# Reshaping a minibinder's interface with rubredoxin

The target was a rubredoxin from Rhodospirillales, possibly a single domain of the full protein.

Target sequence: MFEPLTAQDLAIVNQLADVFTRIGDERMKDIGLYNHALKVEVVGFRPWQTEDGQNWIAGILVTPWFMNFMLLPKHPEQLAGTVAAQKRRVQMPCGEVVFTIGEVEEIGMYMAASLYSPMGRFDVHEMAIATAWAAVDKYFKVPEVEEPGGPVKP

Starting minibinder: MTAKEVRRAFDKALRRIERAARKLDIDPKVKKEVLKTVDAIGANPSSDYAFARAVKLWLAKYMRKNGVSSRDIRKVMKEYRKLLSQ

Co-folded model of the target and the binder:
Amino acid sequence: MFEPLTAQDLAIVNQLADVFTRIGDERMKDIGLYNHALKVEVVGFRPWQTEDGQNWIAGILVTPWFMNFMLLPKHPEQLAGTVAAQKRRVQMPCGEVVFTIGEVEEIGMYMAASLYSPMGRFDVHEMAIATAWAAVDKYFKVPEVEEPGGPVKP
Amino acid sequence: MTAKEVRRAFDKALRRIERAARKLDIDPKVKKEVLKTVDAIGANPSSDYAFARAVKLWLAKYMRKNGVSSRDIRKVMKEYRKLLSQ
Repeated sequence: MFEPLTAQDLAIVNQLADVFTRIGDERMKDIGLYNHALKVEVVGFRPWQTEDGQNWIAGILVTPWFMNFMLLPKHPEQLAGTVAAQKRRVQMPCGEVVFTIGEVEEIGMYMAASLYSPMGRFDVHEMAIATAWAAVDKYFKVPEVEEPGGPVKP
Repeated sequence: MTAKEVRRAFDKALRRIERAARKLDIDPKVKKEVLKTVDAIGANPSSDYAFARAVKLWLAKYMRKNGVSSRDIRKVMKEYRKLLSQ
């Protein structure tokens, strides 16, 4: 079971959704790549620690024009000294994932990995959400080692 | 590179993509959609290159589906490559 977000972390996630909803409404909805069957929705956001010990707010952002796996810093200092478009390699339960540093004025900096872009394969919103949940399950689950014995000490 | 330098280079590359698209002798409706899509990249407050890469792929596919020649697609994608290599 995943730990619930704190109220502060939930507010950050809701702000993310609000900002991208506004971007979609103001700038993207008139462009052909925008999928009008979809809306902005956050999926499976939870506290999550990378192997280097840093704490993130991690989950999937679904929009009418992309679906991204997101690592939002709990503290801006976690991404101090980075610039937009820089790449970071992160060890995930599913293996190594390459994230790109992104920045939105109202939210600040974050790390994003593209899952789908554009979103034309999704005929209805619920299909995109089901796919996002499957990705959450895949990316956050520790691979099960069927036969091996007990834990390996670090 | 500083964030300002990355943004300036991004904007410069975006203007080059726009100019390449405007020069194409293609269906005006297709050209209008291409230019709107390029404009939306620049208007998006995110300087996320992952988004710009996704738009590049979508745009190339869109142009091909709508009968734009490989030669003309390459003219636009050539400038797009410069954007993504920063």

This 86-residue helical binder had no reliably predicted position on the target. Each variant was made from the best design so far, the current lead, and ranked against it. All structures and binding outcomes here came from computation, and none was measured.

## A3S + S47P

The first design replaced binder A3, in helix 1, with serine and S47, in the loop before helix 3, with proline. Neither original residue had contacts that could be trusted.

The modelled interface improved greatly, and this became the current lead. S3 hydrogen-bonded to the backbone of target A84, while P47 made no lasting contact. Proline may have stiffened the loop, but the two mutations' contributions could not be separated.

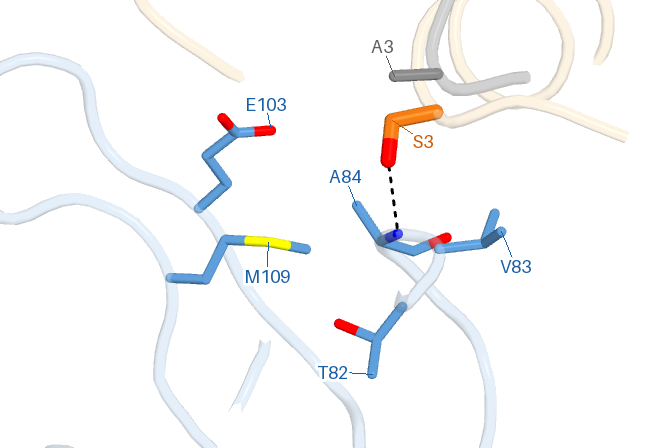
A3S beside target V83, A84 and E103, with the old side chain gray, the new one orange and target residues blue. Each close-up shows one of several predicted models, with close polar atoms joined by dashes; the description keeps to bonds found in a majority of the models.

## M1Y + E33T

Binder M1, which grazed target V83, became tyrosine. E33 in helix 2, hydrogen-bonded to the backbone of target G32, became threonine.

Predicted binding was essentially unchanged, so the lead stayed. Y1 still only grazed V83, and T33 lost the hydrogen bond. The binder shifted, and new contacts, including its P45 against target F20, may have compensated.

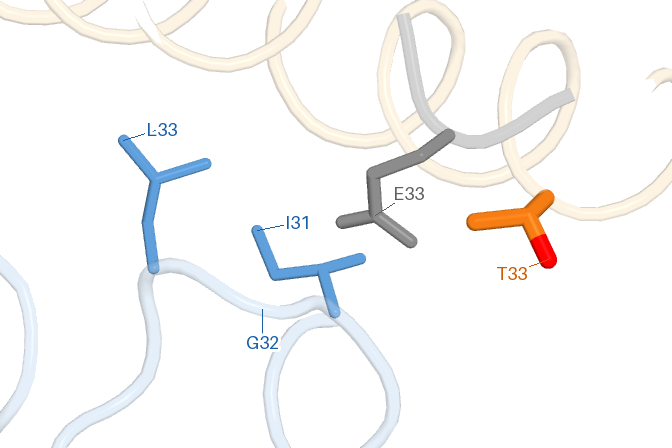
E33T near target I31, G32 and L33.

## F51M

Methionine replaced binder F51 in helix 3, whose ring nestled among target M28, L33, W65, F66 and S117.

The modelled interface deteriorated sharply. Of those partners, M51 kept only M28 and W65. A flexible chain probably could not fill this largely hydrophobic patch as a broad aromatic ring did.

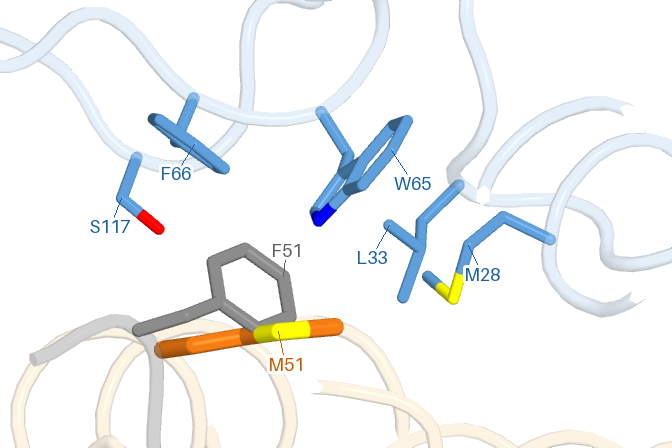
F51M among target M28, L33, W65, F66 and S117.

## A40M

Binder A40, in helix 2, rested against target M28 and I31 and was lengthened to methionine.

Predicted binding was greatly reduced. M40 additionally reached target L33, Y34 and W65, but the binder moved and its F51 lost target F66. The extra bulk seemingly displaced a close-fitting helix.

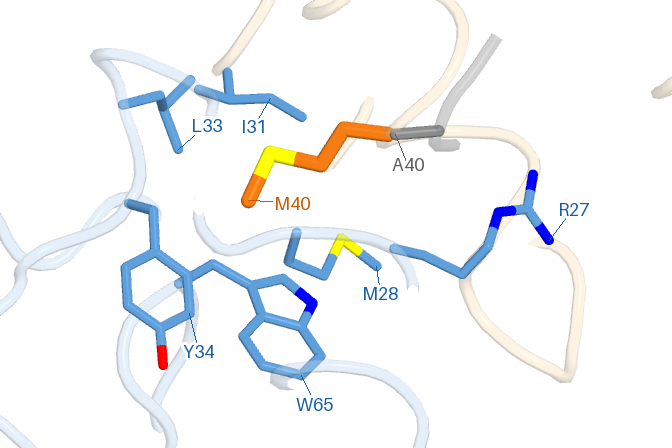
A40M with target M28, I31, L33, Y34 and W65.

## F51V

This design put valine in place of binder F51, the ring lying against the target patch around W65.

The result was a much poorer modelled interface. V51 touched target W65 and F66 but lost M28, L33 and S117, and the binder shifted. Though hydrophobic, valine was probably too short to span the patch.

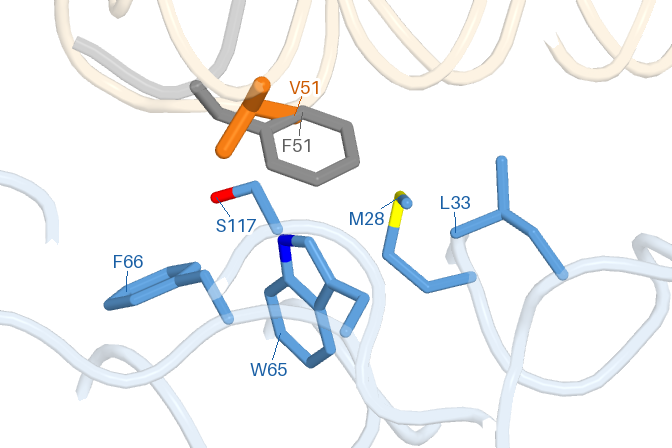
F51V facing target M28, L33, W65, F66 and S117.

## A43G

Glycine removed the methyl group of binder A43, a helix 2 residue lying against target R27.

Predicted binding fell steeply. G43 made a backbone hydrogen bond to R27, but the binder repositioned and its F51 left target F66. The methyl may have both supplied packing and steadied the helix.

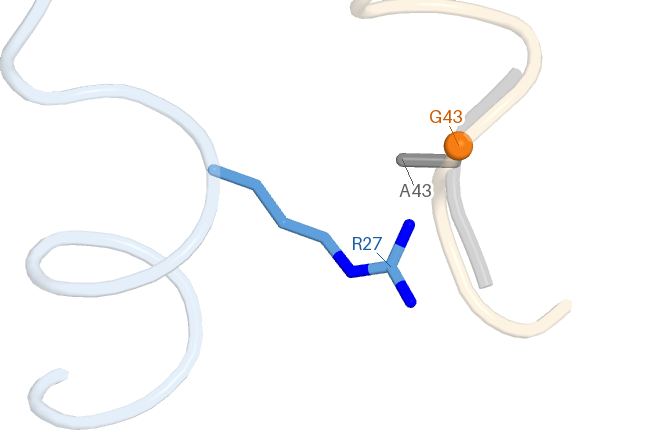
A43G next to target R27.

## F51N

Asparagine, a small amide, took over from binder F51 and its contacts with target M28, L33, W65, F66 and S117.

The modelled interface deteriorated severely. N51 merely brushed S117, and the binder sat differently. A polar group likely suited these greasy neighbours poorly, and like methionine and valine it lacked the ring's broad surface.

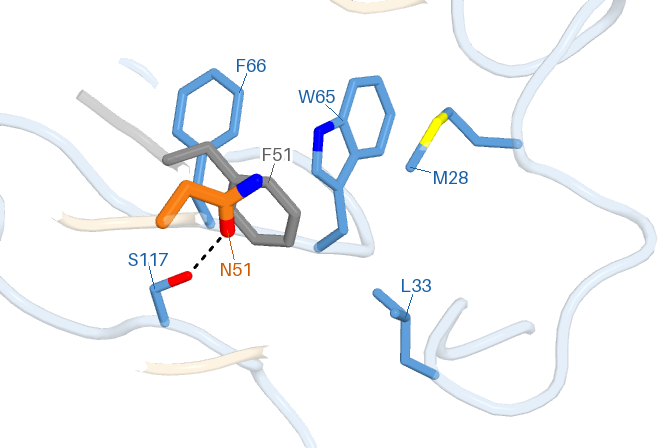
F51N amid target M28, L33, W65, F66 and S117.

## S3F

Binder S3, hydrogen-bonded to the backbone of target A84, was changed to phenylalanine.

A large drop in predicted binding followed. F3 lay against target A84 and E103, but the hydrogen bond vanished, the binder shifted, and its V6 left target V83. This site appeared to prefer a compact hydrogen-bonding side chain.

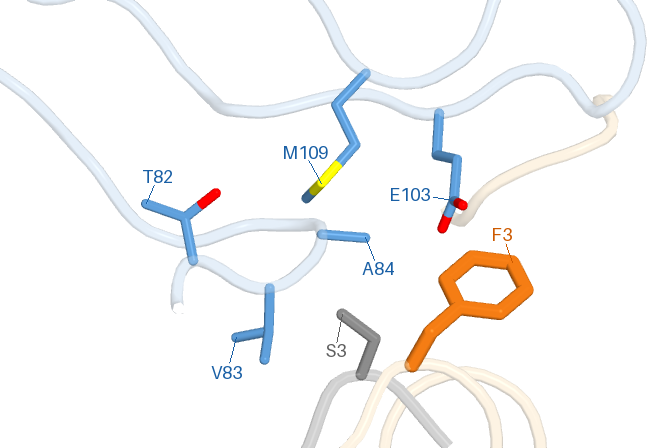
S3F near target V83, A84 and E103.

## A43E + V55A

Glutamate replaced binder A43, beside target R27. Alanine replaced V55 in helix 3, which lightly touched target L33, S117 and P118.

Predicted binding was much reduced, and the binder could no longer be placed reliably. Glutamate can pair with arginine, but there were no dependable contacts to show what happened or which mutation was responsible.

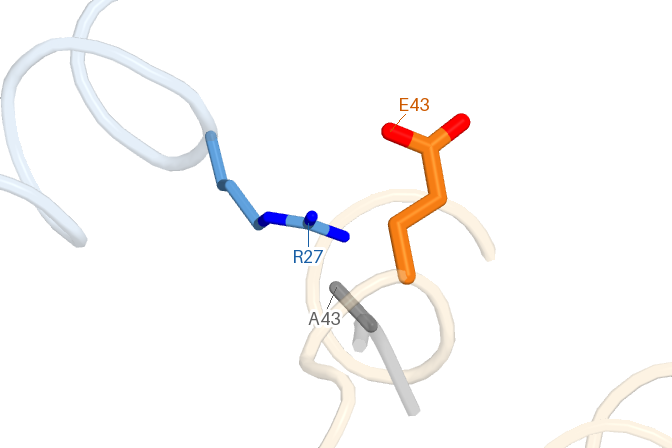
A43E alongside target R27.

## Y49L

In helix 3, binder Y49 leaned on target A84 and A85. It was swapped for leucine.

The modelled interface became far weaker. L49 kept only A85, while binder R53 lost its hydrogen bond to that residue's backbone and binder A50 left target T100. The larger tyrosine may have helped seat this end of the helix.

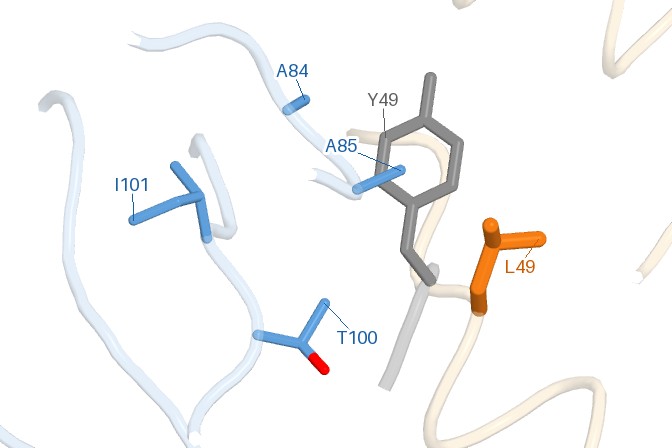
Y49L with target A84, A85 and T100.

## A40G

Binder A40, in contact with target M28 and I31, was trimmed to glycine.

Predicted binding improved, making A3S + S47P + A40G the current lead. G40 only skimmed those same residues. Together with the methionine result, this suggested that clearance mattered more here than packing, even though glycine usually costs some helix stability.

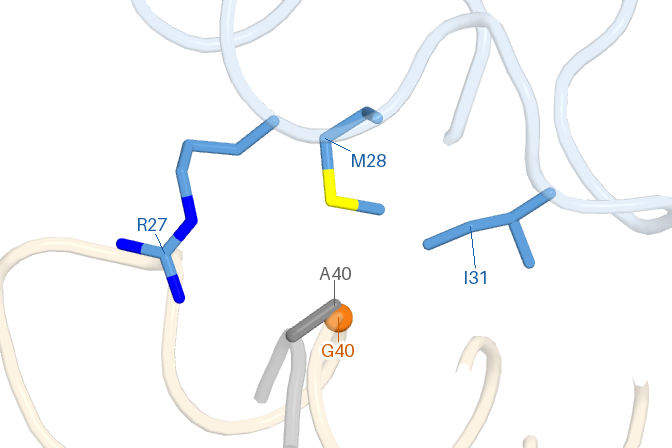
A40G beside target R27, M28 and I31.

## D39T + Y49L

Threonine replaced binder D39 in helix 2, which formed a salt bridge with target R27. Leucine replaced Y49, which in this lead rested on target A85.

The modelled interface deteriorated. T39 hardly reached R27, and L49 had no persistent contact. Losing the charge pair plausibly hurt, but Y49L had been unfavorable alone and might have accounted for the decline.

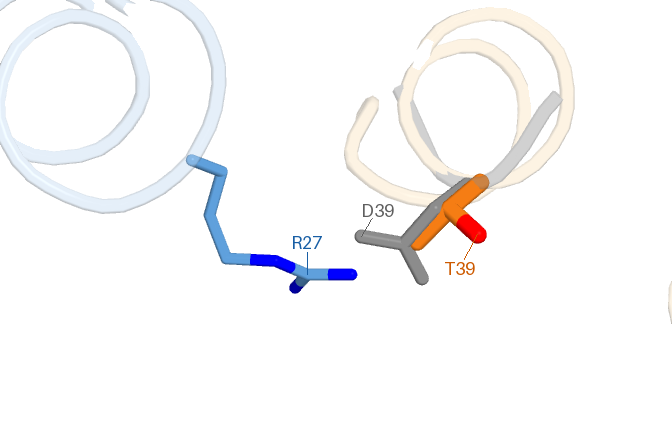
D39T opposite target R27.

## S46N

Binder loop residue S46 lay against target G102 and E103 and hydrogen-bonded to the E103 backbone. It became asparagine.

Predicted binding dropped sharply. N46 kept the backbone bond and the G102 contact and added a hydrogen bond to target Y110, but stopped packing against E103. Serine may have fitted this strand more snugly, though the contacts did not explain so large a loss.

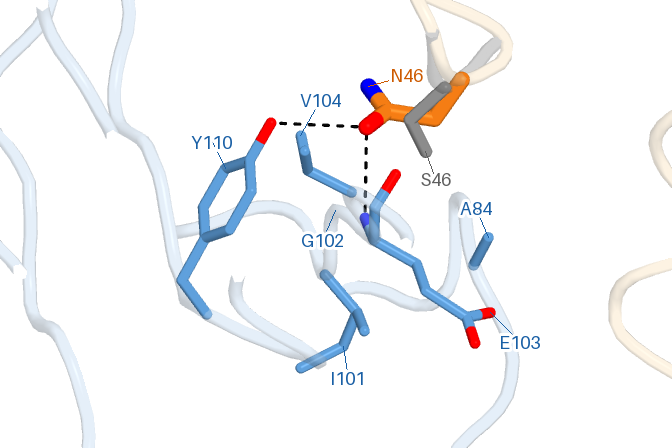
S46N near target G102, E103 and Y110.

## S3N + N44L

Binder S3, bonded to the backbone of target A84, became asparagine. Loop residue N44, hydrogen-bonded to target W65, became leucine.

The modelled interface was about as good as before, and neither mutation was kept. N3 preserved the A84 bond, touched target V83 and hydrogen-bonded to target E103. L44 packed against W65, and binder F51 gained target M28. The mutations could have been neutral or offset each other.

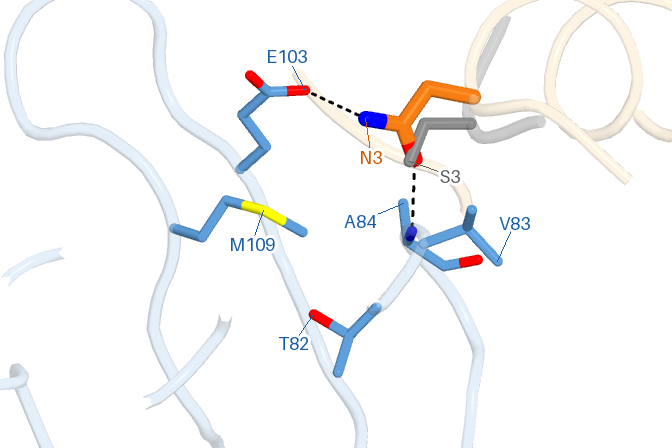
S3N with target V83, A84 and E103.

## G40W

Tryptophan was placed at binder G40, which had only faint contact with target M28 and I31.

Predicted binding was heavily reduced. W40 pressed against target I31, G32 and L33. Meanwhile, binder E33 and K36 lost their hydrogen bonds to the target backbone, and binder D39 lost its salt bridge. As with methionine, bulk probably kept helix 2 from settling.

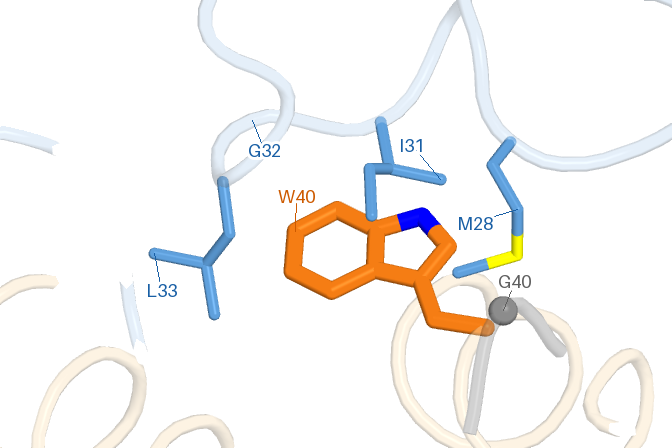
G40W beside target M28, I31, G32 and L33.

## N44M

Methionine replaced binder N44, the loop residue hydrogen-bonded to target W65.

The modelled interface improved, and N44M joined the current lead. M44 packed against target W65 and F66, and binder F51 picked up target M28. A flexible hydrophobic chain likely suited these aromatics better than an amide did. Leucine, tested only alongside S3N, had reached W65 but not F66.

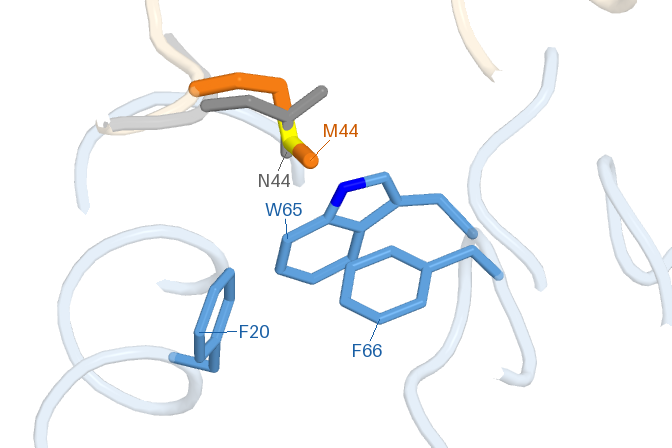
N44M among target F20, W65 and F66.

## A50Q

Binder A50 in helix 3, just within reach of target S114, was extended to glutamine.

Predicted binding held about level, leaving the lead in place. Q50 packed against S114 and hydrogen-bonded to its backbone, and binder M44 reached target F20. Binder F51 lost target M28, however, which may have cancelled those gains.

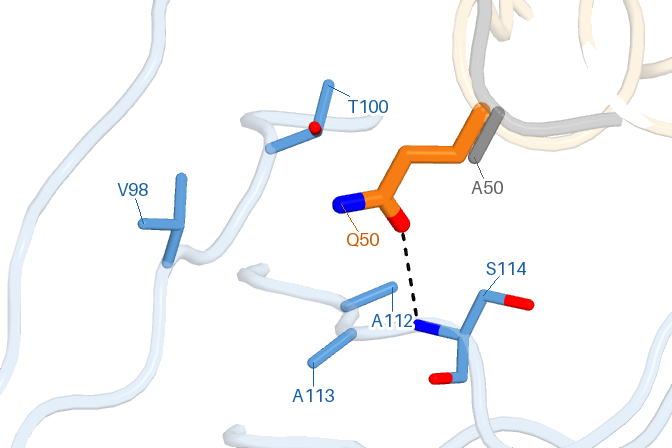
A50Q near target T100, A113 and S114.

## A43G with G40 and M44 in place

Binder A43, still resting on target R27, was again changed to glycine, now in a lead carrying G40 and M44.

The modelled interface deteriorated, though less than with the earlier A43G. G43 only brushed target I23 and R27, while the backbone of binder D39 gained a hydrogen bond to R27. Again, a backbone bond seemed a poor substitute for alanine's methyl.

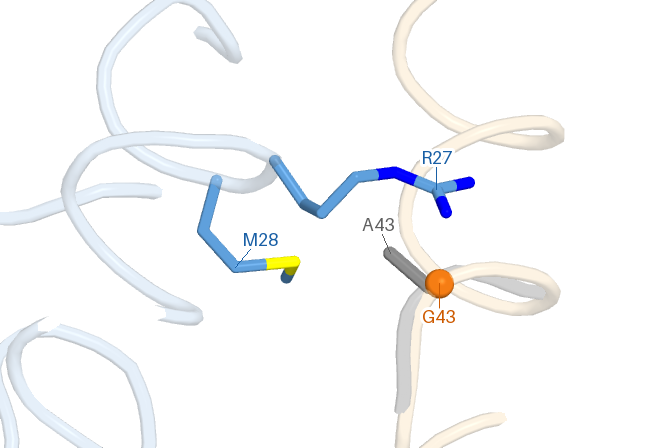
A43G with target R27 and M28.

## The final design: A3S + A40G + N44M + S47P

The best design overall had a confidently modelled interface and far better predicted binding than the start.

Final sequence: MTSKEVRRAFDKALRRIERAARKLDIDPKVKKEVLKTVDGIGAMPSPDYAFARAVKLWLAKYMRKNGVSSRDIRKVMKEYRKLLSQ

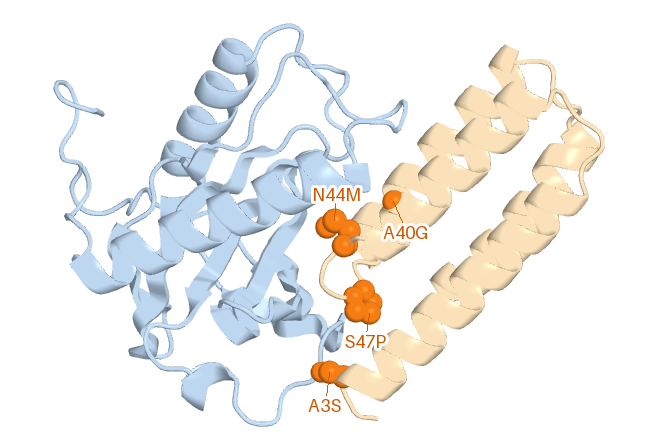
The final complex, with the target pale blue, the binder pale orange and side chains that differ from the start as orange spheres.

## What this target wants from a binder

The predictions favored hydrophobic coverage of target M28, L33, W65 and F66, supplied by an aromatic ring at binder position 51 and a flexible methionine at 44. Around this core, binder V55 and W58 covered target L33, and binder P45 met target F20, I23 and V104.

Along helix 2, the models preferred small residues: glycine at 40 and alanine at 43. Nearby, binder D39 paired with target R27, and binder E33 and K36 bonded to the backbone of target G32 and D30, respectively. Serines at binder positions 3 and 46 bonded to the backbone of target A84 and E103, and tyrosine at 49 rested on target A85. Proline at 47 was carried along but never tested alone.

The predictions argued against bulk at binder position 40, phenylalanine at 3, glycine at 43, asparagine at 46, and giving up the rings at 49 or 51. Added contacts often brought no predicted benefit when existing ones were lost in exchange.